Side-chain swaps in a minibinder against UPF0122 protein HMPREF0634_0978

The target is the UPF0122 protein HMPREF0634_0978 from Peptostreptococcus, or possibly one domain of it. The site is mostly helical and mixes exposed hydrophobic side chains with polar and charged ones, many of them acidic.

Target sequence: MDIQKMVEIEILYSQYGPLLTDKQRDILSMYYEEDYSLGEISNILGTSRQSIFDSLKRSEKSLRDYEAKLGMVKKFKNIDEEINKLADKVENLGKKSGNLEESSQLIELIDKIRELI

Starting minibinder, 71 residues: SYSRSPYFVAKAAARLLLGDRGEFDENSEADLYLWLMAARAYRRVRRRYGEDELTADELVQAVVDDVERRR

In silico complex, binder last:
């Protein structure tokens, strides 16, 4: 399996997992987190390999569709990039002005904002 | 300090696990495996601790610790 795809699915699952059904999450966790084969999951759940494969494909599509519609992973990535630029500017301003106490206070505020996202 | 989002907690943890071996490279299979391990560890850590129990920095460190324990 493509490692980039695996990372993508893990991130989407971490973000949107609560929107999936319990059954979808169980099968995803067995396959992606526990490294069970389709055959092993089929034996555990008492259903066909084809049913497990179909459930995985529907779940992966749902996760991608949620990101396509909501874009939360992309939005948090973009916001974090802008916050990092702001932090860099605040640090540089503090160094150039010598007002290190004020710039440190602003960095603390930036850190509090990071905790919200 | 770090964002609390799953994307950044996992990626921040992966960067810490990389250490002095260079900058994180999304085209490196080895670096992507670190990120994958961190993403899986993130879900285990989130199940273990309550939503407000850890700060963002503690969450990242807990993810690093979980990955290192399982290596």
């Amino acid at each position: 399996m493509d490692i980039q795809k695996m990372v993508e699915i893990e991130i989407l699952y971490s973000q949107y997992g609560p929107l999936l059904t319990d059954k979808q999450r169980d099968i995803l966790s067995m396959y992606y987190e526990e490294d069970y084969s389709l055959g092993e999951i089929s034996n555990i759940l008492g259903t066909s390999r084809q049913s497990i494969f179909d459930s995985l494909k529907r779940s992966e599509k749902s996760l991608r569709d949620y990101e396509a519609k909501l874009g939360m992973v992309k939005k948090f990535k973009n916001i974090d990039e802008e916050i990092n630029k702001l932090a860099d500017k605040v640090e540089n301003l503090g160094k150039k002005s010598g007002n290190l106490e004020e710039s440190s206070q602003l960095i603390e505020l930036i850190d509090k904002i990071r905790e919200l996202i | 300090s770090y964002s609390r989002s799953p994307y950044f907690v996992a990626k921040a943890a992966a960067r810490l696990l990389l250490g002095d071996r260079g900058e994180f490279d999304e085209n490196s299979e080895a670096d992507l495996y670190l990120w994958l391990m961190a993403a899986r560890a993130y879900r285990r850590v989130r199940r273990r601790y309550g939503e407000d129990e850890l700060t963002a920095d503690e969450l990242v460190q807990a993810v690093v610790d979980d990955v290192e324990r399982r290596r």

At the start, the binder's N-terminal loop and first helix lie near target Phe76, Lys77 and Ile117, while its second helix runs past target Ile3, Val7, Glu10 and Ser14. All structures and changes in binding here are predicted, not measured. Each step makes one or more swaps in the template, the best binder so far.

One would expect the Y2F variant to bind the target more tightly than the starting template. In the binder's loop, Tyr2 only grazes target Arg114 and Glu115. Phe2 settles against target Phe76, Ile79 and Ile117, and takes over from binder Ser5 a backbone hydrogen bond to Ile117. Losing the hydroxyl probably lets the ring enter this hydrophobic patch. Binder Ser1 and Arg4 give up contacts, but Y2F is carried forward.

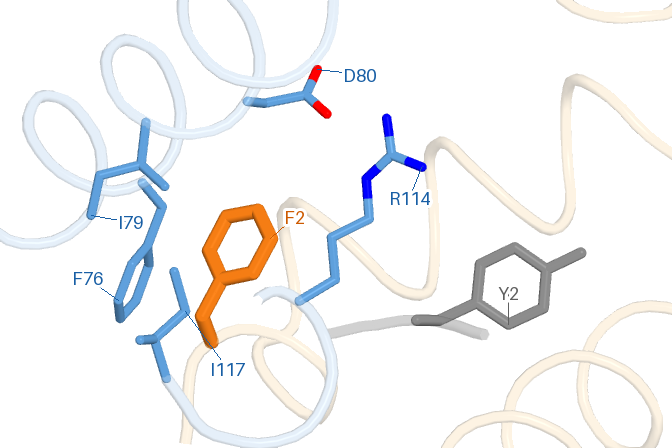
Y2F with the old binder laid onto the new pose, showing the old side chain in gray, the new in orange, and target Phe76, Ile79, Asp80, Arg114 and Ile117 in blue. The close-ups each come from a single predicted structure, whose polar contacts are dashed; the description keeps to bonds found in a majority of the models.

Against the target, the F8Y variant is predicted to perform far better than the template. Phe8, in the binder's first helix, only brushes target Asp80, whereas Tyr8 rests against target Arg114. A ring with a polar tip may suit these charged surroundings, though that contact hardly explains so large a gain. F8Y joins the template.

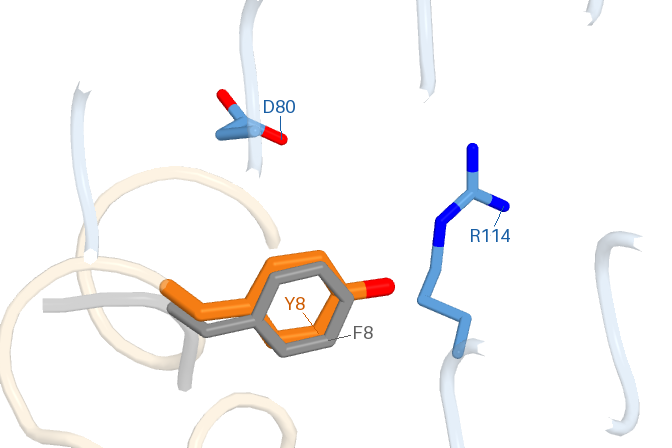
F8Y beside target Asp80 and Arg114.

Now, when it comes to R40Y, predicted binding gets far worse. Arg40, in the binder's second helix, forms salt bridges with target Glu10 and Asp35 and a hydrogen bond to the backbone of target Tyr32. With tyrosine there, the binder cannot be placed reliably, plausibly because a neutral ring cannot pair with the acids.

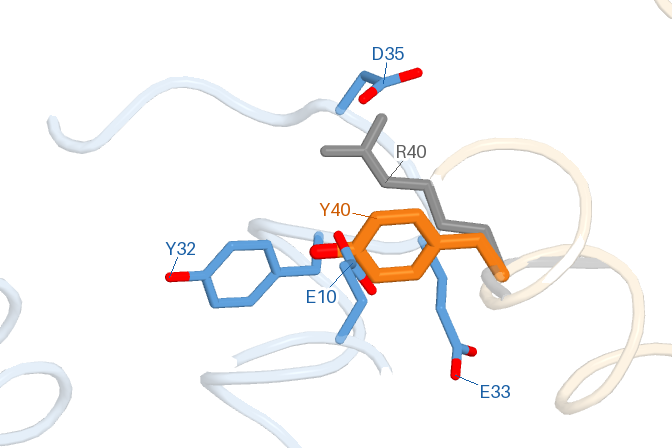
R40Y laid onto the earlier pose, with target Glu10, Tyr32, Glu33 and Asp35.

Entry for the Y7F variant. Predicted verdict: a greatly impaired binder. In the binder's first helix, Phe7 keeps the tyrosine's contacts with target Phe76, Lys77 and Asp80 but no longer reaches Ile11. Binder Tyr8 also leaves target Arg114. The hydroxyl may help seat this helix, although no hydrogen bond from it is evident.

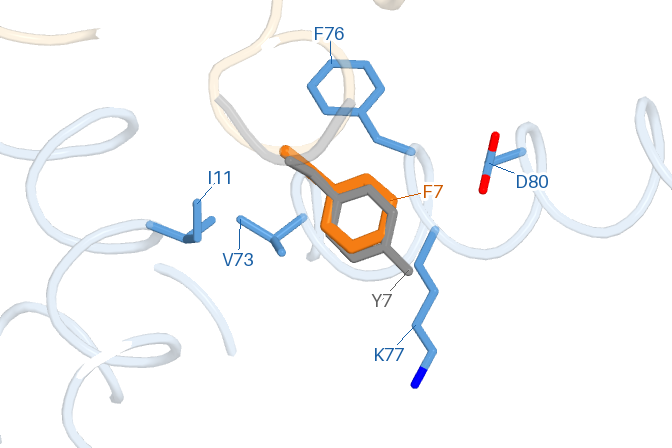
Y7F among target Ile11, Val73, Phe76, Lys77 and Asp80.

One would expect A13V+W35F to bind much more weakly than the template. Position 13, in the binder's first helix, has no lasting target contact as alanine or valine. In the second helix, Phe35 keeps the tryptophan's contact with target Val7 and adds Ile11. Elsewhere, binder Phe2 loses target Phe76, Ile79 and Asp80, as binder Tyr8 moves against Phe76 and Asp80. Valine may disturb the first helix, but this step cannot separate the two swaps, and neither is kept.

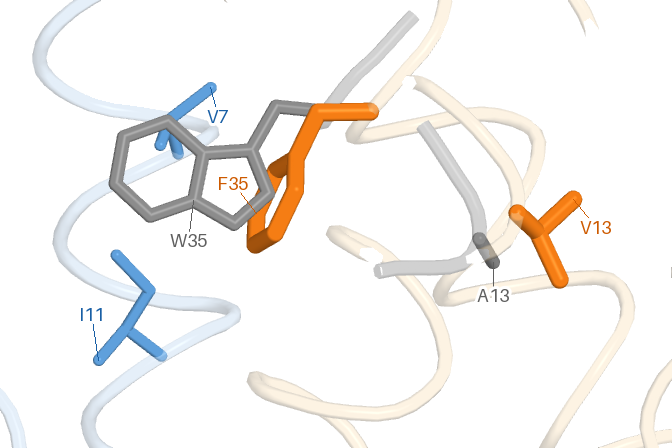
A13V+W35F, with target Val7 and Ile11.

Against the target, S3D is modelled to perform on par with the template. In the binder's loop, Ser3 touches target Glu115 and hydrogen-bonds to its backbone. Asp3 stays beside Glu115 and makes a backbone-to-backbone bond with target Arg114 instead. This looks like an even trade, and the template keeps serine.

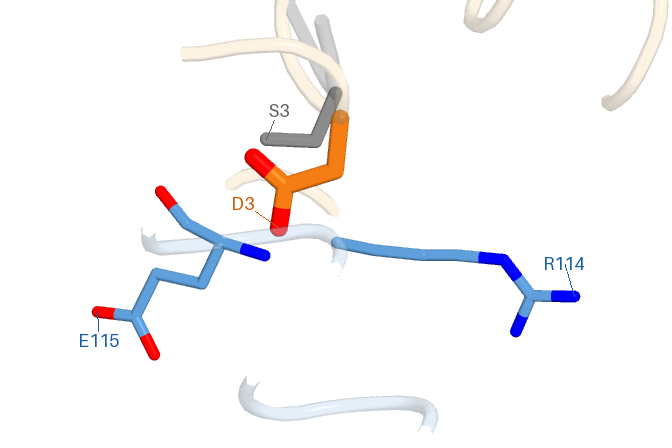
S3D next to target Arg114 and Glu115.

When it comes to R40M, computed binding falls sharply. The salt bridges from binder Arg40 to target Glu10 and Asp35 are no longer possible, and no dependable pose emerges. Methionine is long and flexible like arginine, which suggests that reach without charge or hydrogen-bond donors is not enough.

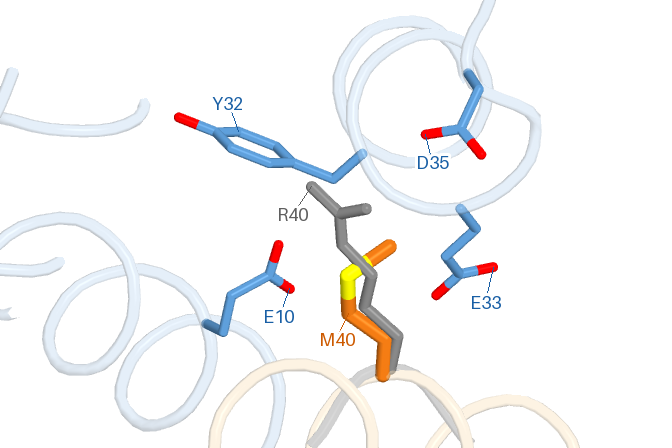
R40M laid onto the earlier pose, near target Glu10, Tyr32, Glu33 and Asp35.

Entry for F2V. Predicted verdict: a much weaker binder. In the template, Phe2 nestles among target Phe76, Ile79, Asp80, Arg114 and Ile117, while Val2 merely skims target Glu115. Binder Tyr7 and Tyr8 lose contacts too. Valine is hydrophobic but seems too short to hold the loop in the patch.

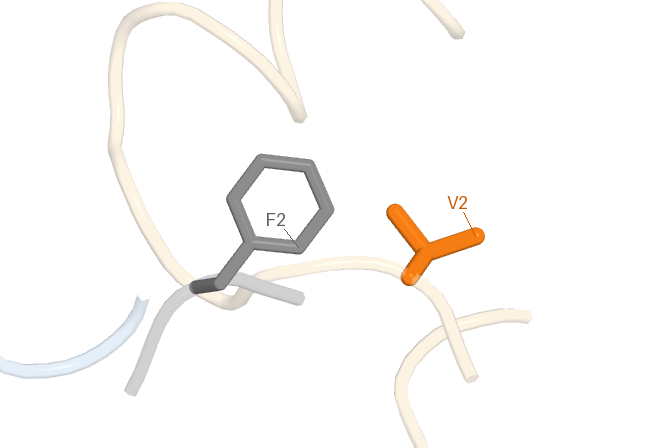
F2V, with the old binder laid onto the new pose.

One would expect F2Y, which restores the starting residue, to bind far more weakly than the template. Binder Tyr2 leaves the hydrophobic patch and makes only glancing contact with target Arg114, and binder Arg15 loses a salt bridge to target Asp80. Even with Tyr8 in the binder, burying a hydroxyl at position 2 appears costly.

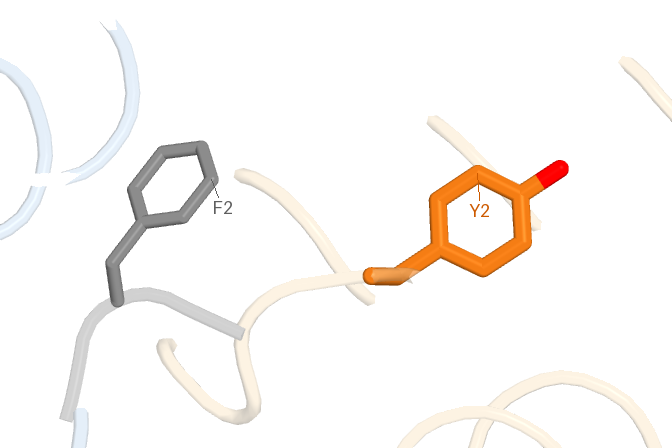
F2Y, with the old binder superimposed on the new pose.

Against the target, W35F+A39L is predicted to perform better than the template. Both swaps sit in the binder's second helix. Phe35 still meets target Val7, Leu39 still meets target Glu10, and each now reaches target Ile11. Binder Lys11 also gains a salt bridge to target Asp80. Fuller cover of the hydrophobic Ile11 is a likely reason, though neither swap is tested alone. Both enter the template.

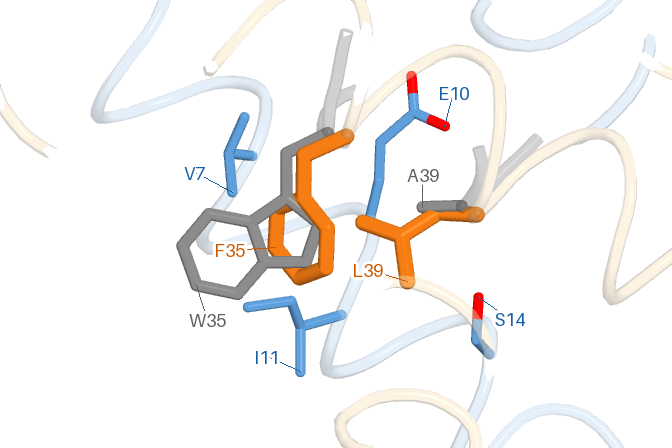
W35F+A39L facing target Val7, Glu10, Ile11 and Ser14.

Now, with Y42F, predicted binding gets worse. Either ring, in the binder's second helix, lies against target Ser14, so the local contacts do not explain the drop. Farther off, binder Phe2 exchanges target Phe76, Ile79 and Asp80 for Leu19, which may be the cost. Tyr42 stays in the template.

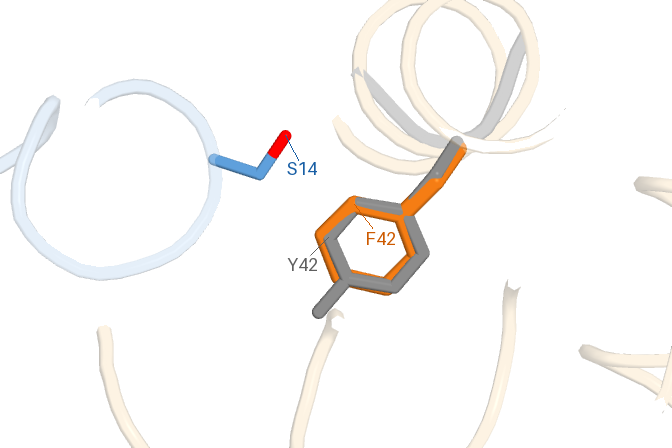
Y42F beside target Ser14.

Entry for P6Q. Computed verdict: a severely impaired binder. Pro6 opens the binder's first helix against target Ser14 and Gln15. Gln6 hydrogen-bonds to Ser14, but the binder moves on the target and its Phe2 parts from target Phe76, Ile79 and Asp80. Proline's rigid ring may be what sets the path of the neighboring loop.

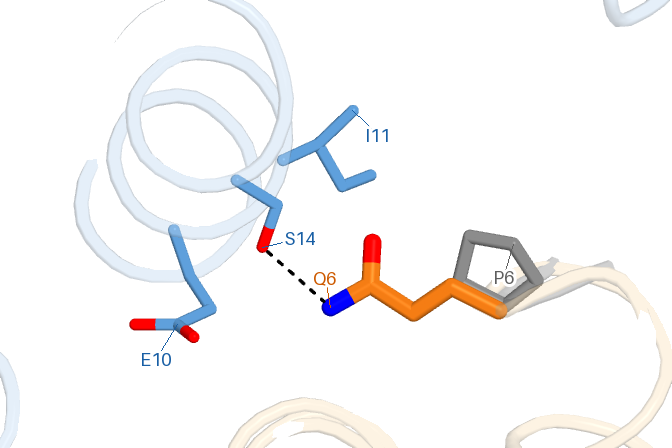
P6Q with the old binder laid onto the new pose, near target Glu10, Ile11 and Ser14.

One would expect S5I to bind more weakly than the template. Both serine and isoleucine at this binder loop position touch target Phe76, and the contacts offer no clear cause. A serine just ahead of a helix often caps it, a job isoleucine's side chain could not do.

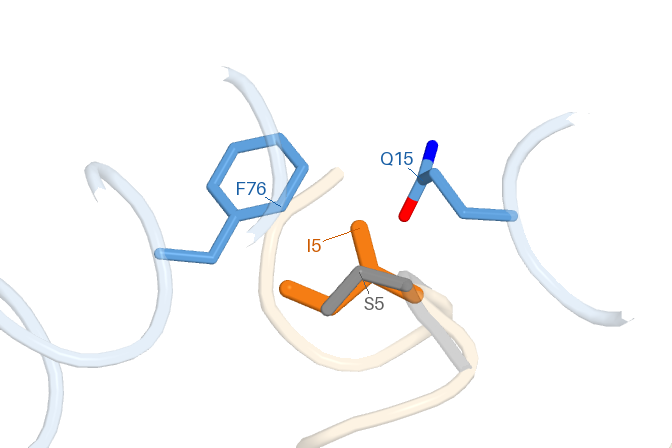
S5I near target Gln15 and Phe76.

Against the target, R15K+L39E is predicted to perform far worse than the template. Beforehand, Arg15 in the binder's first helix scarcely reaches target Asn84, and binder Leu39 lies against target Glu10 and Ile11. The variant has no trustworthy pose. Placing an acid beside Glu10 is the likelier culprit, but the swaps are not tested separately.

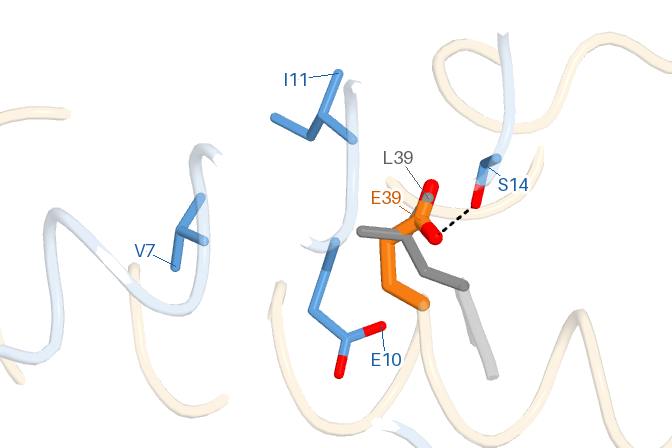
L39E, with target Val7, Glu10, Ile11 and Ser14.

When it comes to Y8D+R43V, modelled binding gets much worse. Binder Asp8 gives up the tyrosine's contact with target Arg114 and brings a negative charge close to target Asp80. In the binder's second helix, Arg43 has salt bridges to target Glu10 and Glu33 and hydrogen bonds to Ser14 and the Glu10 backbone, whereas Val43 only touches target Tyr13 and Ser14. Binder Phe2 loses contacts as well. Either swap could account for the decline.

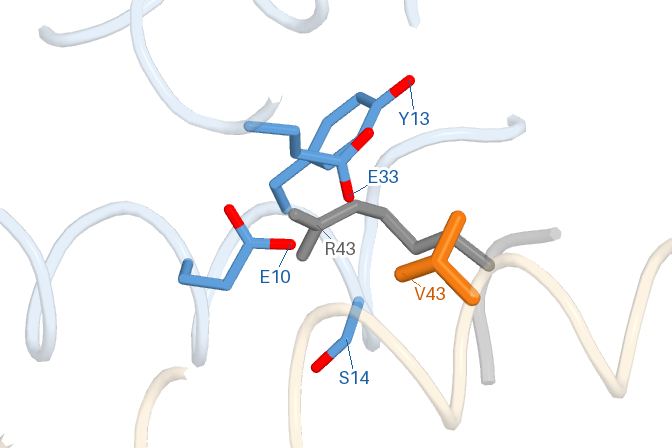
R43V among target Glu10, Tyr13, Ser14 and Glu33.

Entry for R43H. Predicted verdict: an impaired binder. Binder His43 keeps contact with target Tyr13, Ser14 and Glu33, including the hydrogen bond to Ser14, but makes no salt bridges. Binder Arg40 also loses its bridge to target Glu10. Shorter and mostly neutral, histidine seems to do only part of arginine's work.

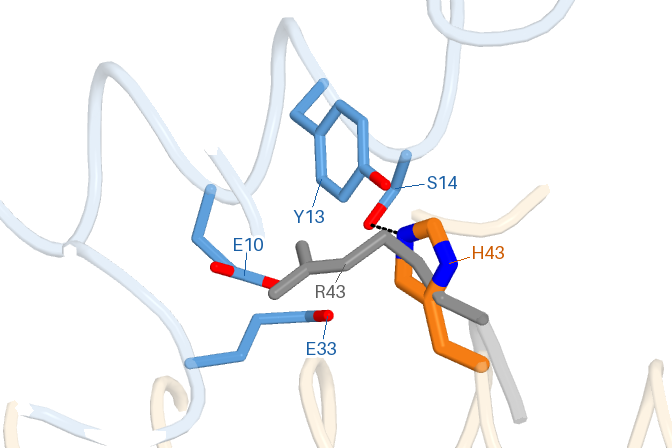
R43H with target Glu10, Tyr13, Ser14 and Glu33.

One would expect L39S to bind far more weakly than the template. Binder Ser39 gains hydrogen bonds to target Glu10 and Ser14 but loses leucine's contact with target Ile11, and binder Arg43 loses its bond to the Glu10 backbone. The new polar bonds apparently do not repay the lost hydrophobic cover.

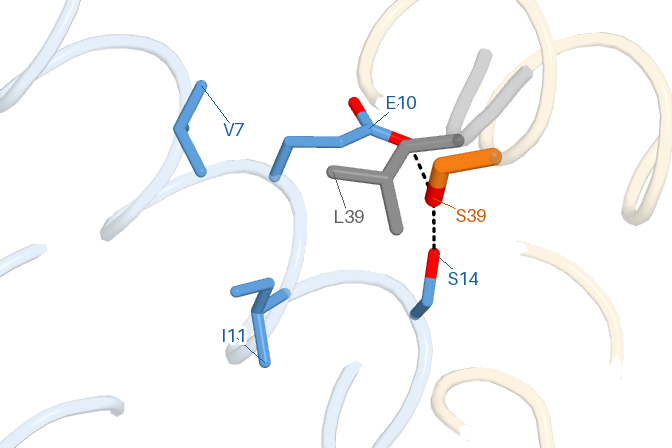
L39S facing target Val7, Glu10, Ile11 and Ser14.

Against the target, R40I is computed to perform far worse than the template. Binder Ile40 still touches target Glu10 and Glu33, but the salt bridges and the hydrogen bond to target Tyr32 are gone, and binder Phe2 loses much of its patch. As with tyrosine and methionine, bulk seems no substitute for arginine's charged tip.

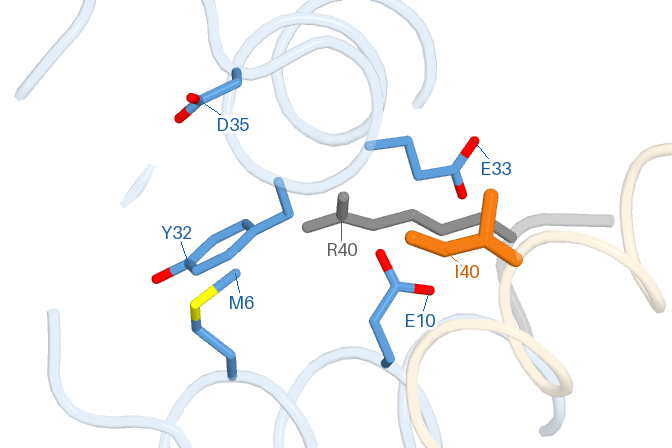
R40I among target Met6, Glu10, Tyr32, Glu33 and Asp35.

The best design overall is Y2F+F8Y+W35F+A39L. It is predicted to bind far better than the start, and its interface is modelled with confidence.

Final sequence: SFSRSPYYVAKAAARLLLGDRGEFDENSEADLYLFLMALRAYRRVRRRYGEDELTADELVQAVVDDVERRR

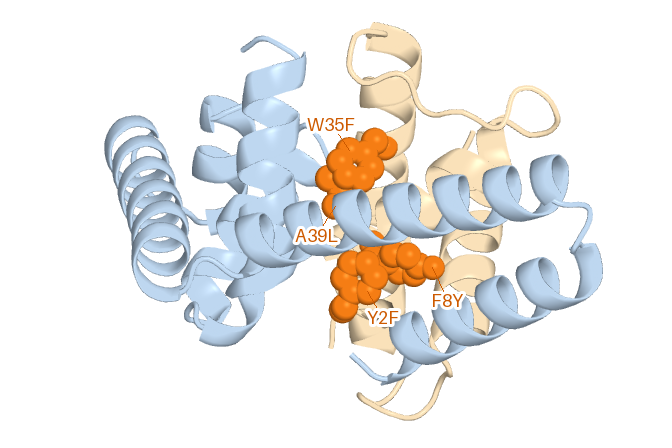
The whole final complex, with the target in pale blue, the binder in pale orange, and side chains that differ from the start as orange spheres.

The predictions favor a binder that covers two hydrophobic patches and answers an acidic cluster with positive charge. For the patch of target Phe76, Ile79 and Ile117, they favor phenylalanine at binder position 2 over tyrosine or valine, supported by binder Ser5, Pro6, Tyr7 and Tyr8. For target Val7 and Ile11, they favor the hydrophobic binder pair Phe35 and Leu39. For target Glu10, Glu33 and Asp35, they favor arginine at binder positions 40 and 43. Binder position 3 accepts serine or aspartate.

In the binder, the predictions argue against neutral replacements for those arginines, a small polar residue at 39 and, on the weaker evidence of paired swaps, acids facing target Glu10 or Asp80. Ring hydroxyls need judging site by site: predicted binding is better without one at binder position 2, and with one at 7, 8 and 42.